The target is HmuY, a protein from Bacteroidota.

Target sequence: MNYKTKLNVALLFLASLSITACNDDDDKEPVKLTATEVTDLNSESTTKFTLFSFKSNAVVANTDSISTQWDIGFRGTTLILNGGTSGPGQAQGQIVSGIFDELTEAPETGFVSDATAGKAITGSNGWYTYTGTTSVPNHAILPIAGKIIVVKTADGKYAKLEIISYYKGNPSTTTAEFADLATRPLARYFTFRFIYQPDGTRNFEMTNE

Starting minibinder sequence: DDDEEIEAELKGMTPDALLDHIDHIVEKGSKKEFERAMRIFMEVSDRVEKEKKKEYEQVEKQQRKDIKERQ

Co-folded model of the target and the binder:
Amino acid sequence: MNYKTKLNVALLFLASLSITACNDDDDKEPVKLTATEVTDLNSESTTKFTLFSFKSNAVVANTDSISTQWDIGFRGTTLILNGGTSGPGQAQGQIVSGIFDELTEAPETGFVSDATAGKAITGSNGWYTYTGTTSVPNHAILPIAGKIIVVKTADGKYAKLEIISYYKGNPSTTTAEFADLATRPLARYFTFRFIYQPDGTRNFEMTNE
Amino acid sequence: DDDEEIEAELKGMTPDALLDHIDHIVEKGSKKEFERAMRIFMEVSDRVEKEKKKEYEQVEKQQRKDIKERQ
């Protein structure tokens, strides 16, 4: 009597637990991660940064510069993050060497804030090479292949980006037109692509295809 | 002498290239280099702006002339 009764209660308890476990597995829509390209983002101002939000994929007005609405700012070759000495947010960053599509996870360490001593995202020999006088093309800002900018965003998420071009129209930089300063396309127009992970994880794996 | 050569090189650059050069100097260069580059940037920018204005005036004149000849 007691043995059979205990077995029946244990069976009902197991069935209850199974039902509860199944109900705890919510069907959440997976976050789609695809690279987004930004074309010809204007950074021509010598005094103001063009402020950008990964979350909204949009420029943020300078009147909102004292907010956490923006993540990264562009002024010529200078990149700032919304944190440290550059803004009220908590953004940090670093440069990682590799292939953009193969960086499936943000690093756990190595993030720094913008500081008086320097920006988290270094320009010269960070994300770009300046070719100087003796190269062809001369006086050019050329993004370094395999430099990936990884950002802890102002809203506490993760993004990665790679700069594709500093020149309007994303031109070839190996042509005679580009080599000639008089015919070189306008500088200070960023083309870049990025992945923003809105779920707060460090995961950058793209949805297939 | 070296200063004269450097100034000649900078004066042959476009305003955009000079701004990029100045950004590089801010990271790597001296105060003297920065002040020289800024001065030359202002000189080159003023010259280019005056030359572009002359070009726009010539294009405008030619377009007005072309319109008259089609009438």

All structures and binding changes here are computed by modelling each variant's interface, not measured.

What does H21Y do in helix 2 of the starting binder, which has no reliable placement on the target and so no contacts to assign to H21?

Prediction: The mutant ranks far better and becomes the baseline, the design that further edits build on. The binder now settles into place with Y21 against target Y130, suggesting that these aromatic rings help anchor it.

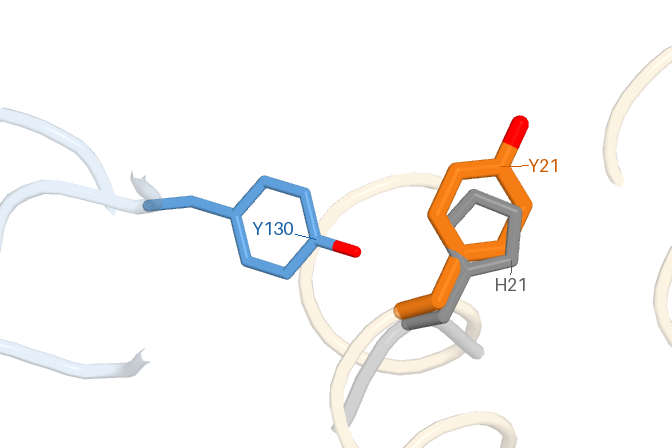
H21Y is shown near target Y130, with the old side chain gray, the new one orange and the target's residues blue. In every panel, a dashed line is a polar contact in that particular model; the description keeps to bonds found in a majority of the models.

Binder Y21 rests against target Y130. How does Y21S fare?

Prediction: A large predicted loss follows, so tyrosine stays. The model can no longer place the binder reliably, probably because serine keeps a hydroxyl but lacks the ring that reaches Y130.

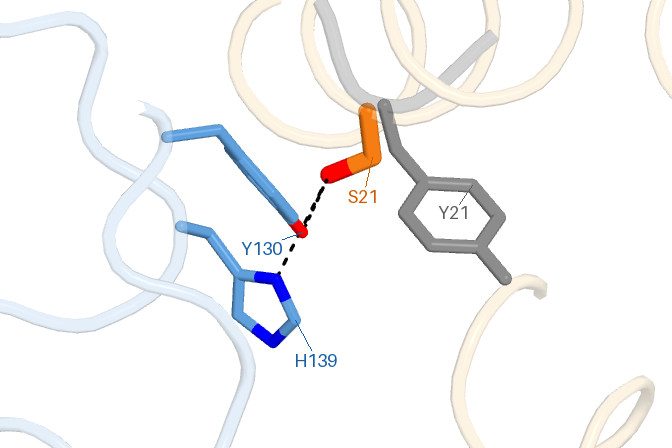
Y21S is shown with target Y130 and H139.

In binder helix 2, K28 lies against target S124. What comes of K28S?

Prediction: This mutant ranks better, and K28S joins H21Y in the baseline. S28 only grazes target S124, so no added contact explains the gain. Shedding a long, charged side chain may ease the fit.

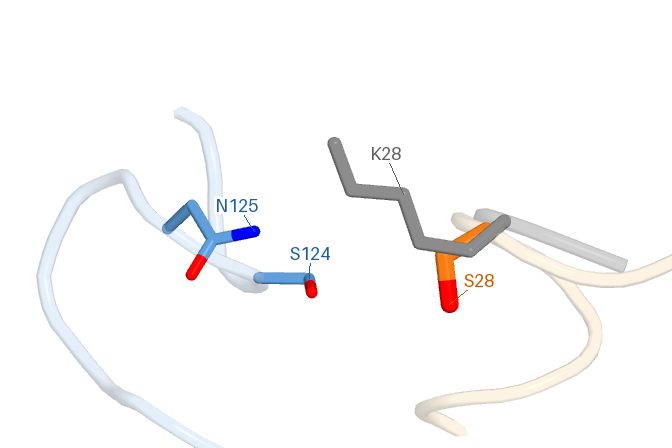
K28S is shown with target S124 and N125.

Binder D16, in helix 2, hydrogen-bonds to the backbone of target A187. How does D16Y compare?

Prediction: Predicted affinity falls, and D16 is kept. Y16 touches target E44, T46 and R188, but the hydrogen bond is gone, and binder M13, T14 and A17 lose contact with target L181. The bulky ring may shift this end of the helix.

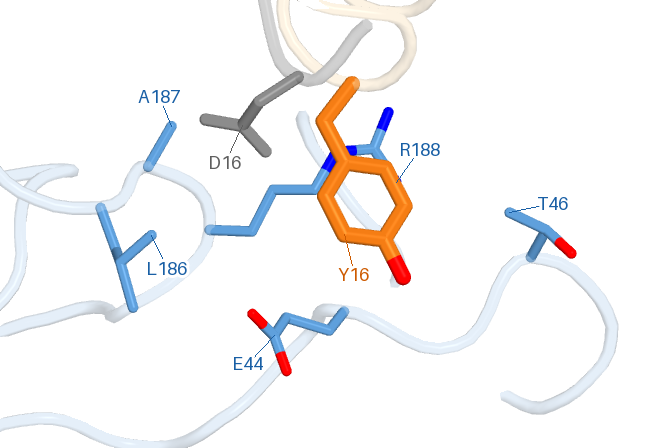
D16Y is shown among target E44, T46, A187 and R188.

D20, in binder helix 2, touches target I141 and Y166, hydrogen-bonds to Y166 and forms a salt bridge with R188. What happens with D20E?

Prediction: The edit is predicted to be very harmful and is dropped. No dependable binding arrangement remains. Glutamate keeps the charge but adds a carbon, so this site seems to require aspartate's shorter reach.

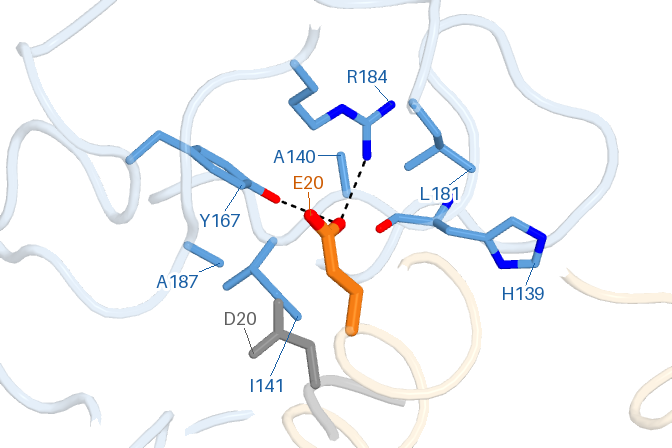
D20E is shown with nearby target residues, including H139, I141 and A187.

M13, in a binder loop, contacts target H139 and L181. What is the effect of M13A?

Prediction: The ranking is about the same, and the baseline keeps M13. A13 still touches target H139 but not L181, while binder A17 picks up target H139 and binder Y21 picks up target T133. These contacts may offset the loss.

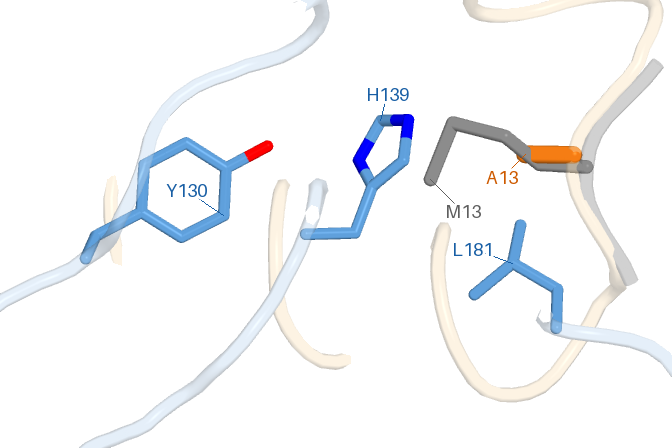
M13A is shown with target Y130, H139 and L181.

With S28 now in the binder, what does Y21H do, returning the tyrosine that meets target Y130 to histidine?

Prediction: The mutant ranks far worse, and Y21 remains. The binder's placement becomes uncertain again. Histidine's smaller, more polar ring apparently cannot stand in for tyrosine, even alongside K28S.

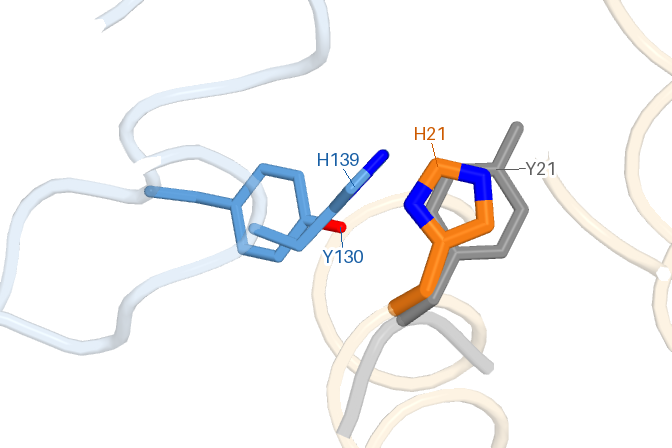
Y21H is laid onto the earlier design's pose, beside target Y130 and H139.

Binder E27, in helix 2, nestles against target G123 and S124 and hydrogen-bonds to their backbone. How does E27L fare?

Prediction: It is a predicted loss and is not kept. L27 merely brushes target S124, and binder D23 loses its packing against target T77. The likely cause is that leucine's side chain cannot accept hydrogen bonds from the target loop.

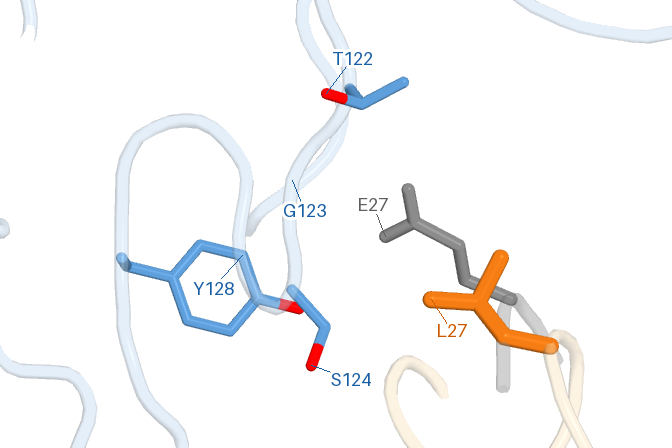
E27L is shown with target T122, G123, S124 and Y128.

In binder helix 1, E9 touches target T133 and H139 and hydrogen-bonds to the latter. What follows from E9L?

Prediction: Predicted affinity falls sharply, so E9 stays. The model finds no convincing complex, perhaps because leucine offers bulk without a polar partner for target H139.

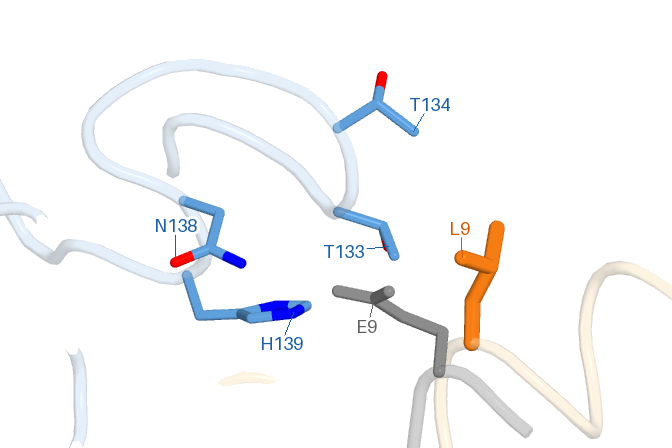
E9L is shown with target T133, T134, N138 and H139.

D23, in binder helix 2, sits against target T77, hydrogen-bonds to its backbone and makes a salt bridge with target R188. What does D23E do?

Prediction: The mutant ranks far worse and is set aside. E23 trades those interactions for a hydrogen bond to target T78, and binder E27 loses its packing against target S124. The longer side chain probably carries the carboxylate past its former partners.

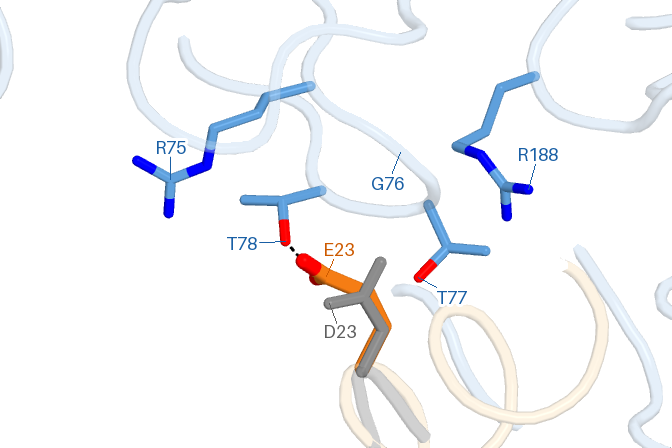
D23E is shown among target R75, G76, T77, T78 and R188.

What if E9A shortens the binder glutamate that contacts target T133 and hydrogen-bonds to target H139?

Prediction: The predicted loss is large, leaving the baseline unchanged. The binder has no well-defined position. Since small alanine and larger leucine both fare badly, the missing polar group is a likelier cause than size alone.

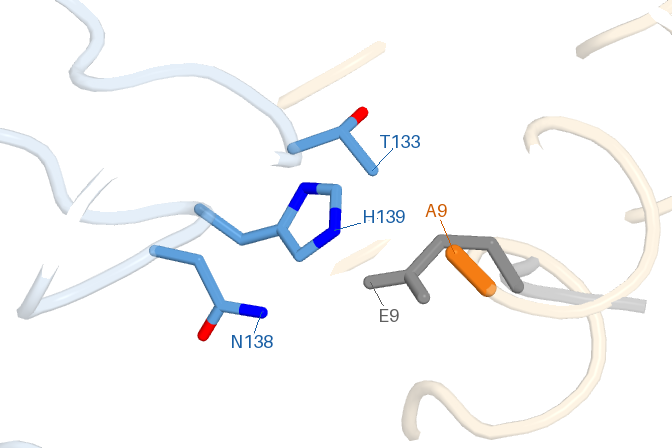
E9A is shown with target T133, N138 and H139.

Binder E9 meets target T133 and H139. Binder L19, in helix 2, touches target T46 and R188 and hydrogen-bonds to R188 through its own backbone. How do E9W and L19W fare together?

Prediction: The pair is predicted to be very harmful, and neither edit is kept. The complex cannot be modelled with confidence. Either tryptophan could crowd the interface, but their effects cannot be separated.

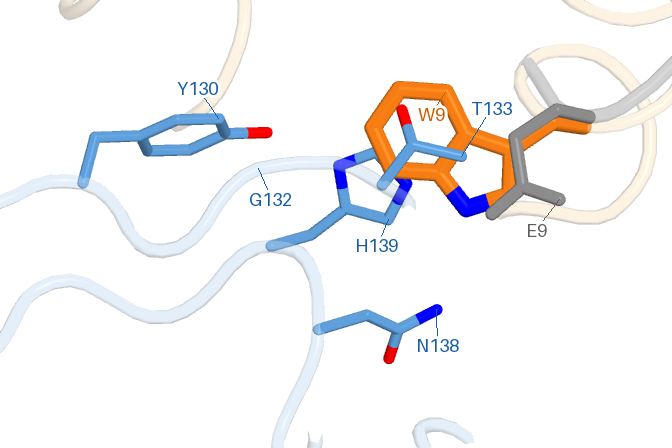
E9W is laid onto the earlier design's pose, near target Y130, T133, N138 and H139.

What results from combining E9A and D23E, where binder E9 contacts target T133 and H139, and binder D23 contacts target T77 and R188?

Prediction: This mutant ranks far worse, and the baseline stands. No reliable docked structure emerges. Each edit is a large predicted loss alone, and neither appears to compensate for the other.

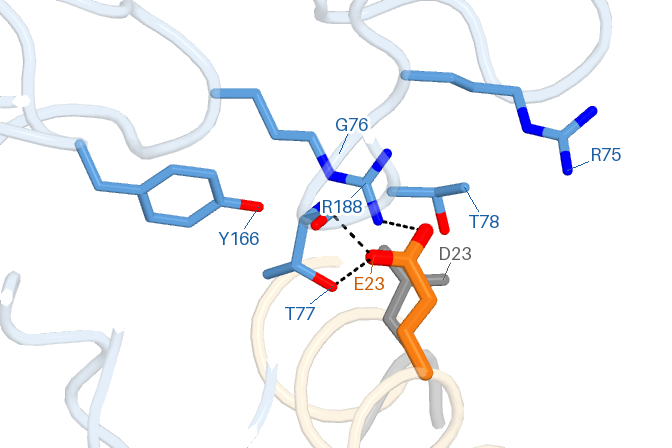
D23E is shown with surrounding target residues, including T77, T78, Y166 and R188.

How does M13F fare, putting a ring where the binder's loop methionine touches target H139 and L181?

Prediction: Modelled affinity falls steeply, so M13 is retained. The binder loses its defined placement. Because alanine is predicted to be harmless here, the trouble is probably fitting a rigid ring where a flexible chain lay.

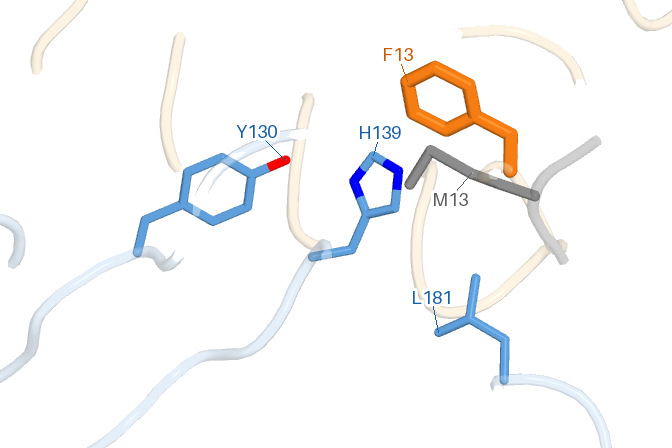
M13F is shown with target Y130, H139 and L181.

Binder E27 hydrogen-bonds to the backbone of target G123 and S124. What is the effect of E27W?

Prediction: The mutant ranks worse and is not carried forward. W27 leans on target G118 instead. As with leucine, nonpolar contact seems a poor substitute for the carboxylate's hydrogen bonds.

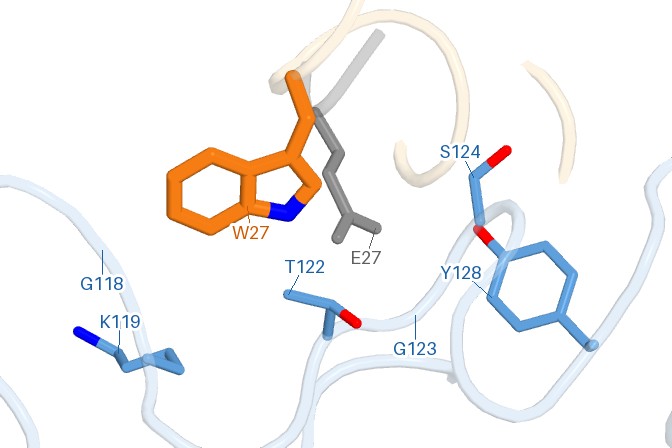
E27W is shown with nearby target residues, including G118, G123 and S124.

Binder E9 touches target T133 and H139, hydrogen-bonding to H139, while K50, in a binder loop, makes no lasting contact with the target. What happens with E9S and K50P together?

Prediction: Predicted affinity rises greatly, and both edits enter the baseline. S9 keeps a hydrogen bond to target H139 without glutamate's packing, and P50 has no consistent target partner. In binder helix 4, E55 gains a hydrogen bond to target T46 and E69 comes against target T116, while binder M13, T14 and A17 let go of target L181. A shorter polar residue may let the binder resettle, and proline may stiffen the loop ahead of helix 4. Neither edit is tested alone, so neither can take the credit.

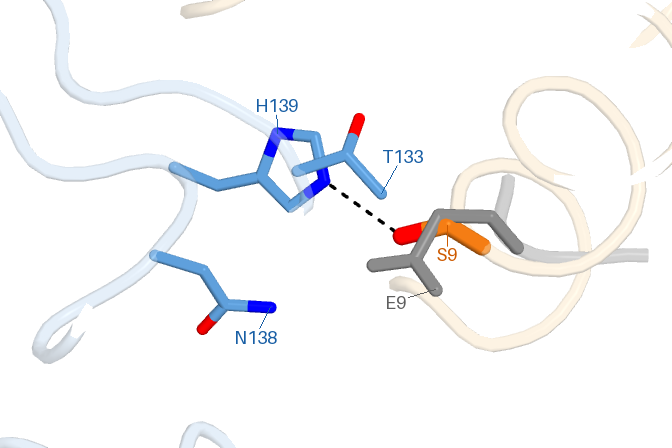
E9S is shown with target T133, N138 and H139.

The best design overall carries E9S, H21Y, K28S and K50P. It ranks far better than the start and has a confidently predicted interface.

Final sequence: DDDEEIEASLKGMTPDALLDYIDHIVESGSKKEFERAMRIFMEVSDRVEPEKKKEYEQVEKQQRKDIKERQ

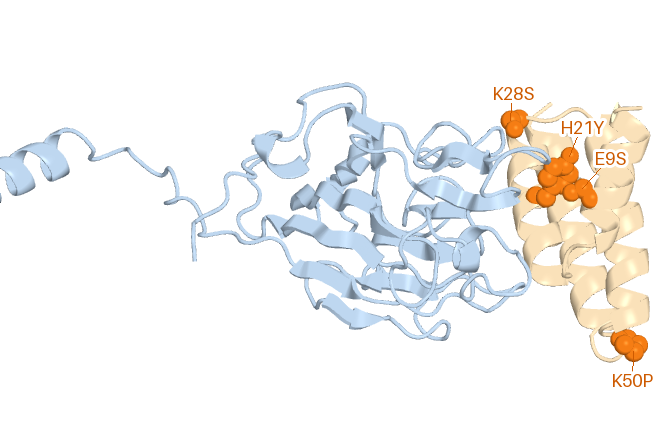
The final complex is shown with the target pale blue, the binder pale orange and the side chains that differ from the start as orange spheres.

Against HmuY, the predictions favor an interface centered on binder helix 2, with tyrosine at position 21 to meet target Y130. They favor aspartate at 20, facing target I141, Y166 and R188, and at 23, facing target T77. Glutamate at 27 suits the backbone of target G123 and S124, and serine is preferred to lysine at 28. Binder D16, which ends up in a salt bridge with target R188, is preferred to tyrosine.

Outside that helix, binder position 9 seems to need a side chain that can hydrogen-bond to target H139, with serine ranking best in the company of P50. Position 13 accepts methionine or alanine. Other modelled contacts are not tested individually: binder H24 meets target S124 and Y130, binder L19, E55 and V59 gather around target T46, and binder Q58, D66 and E69 reach target T47, R75 and T116, respectively.

The predictions argue against serine or histidine at binder position 21, nonpolar side chains at 9 or 27, bulky rings at 13 or 16, and lengthening D20 or D23 to glutamate, even though the charge is preserved.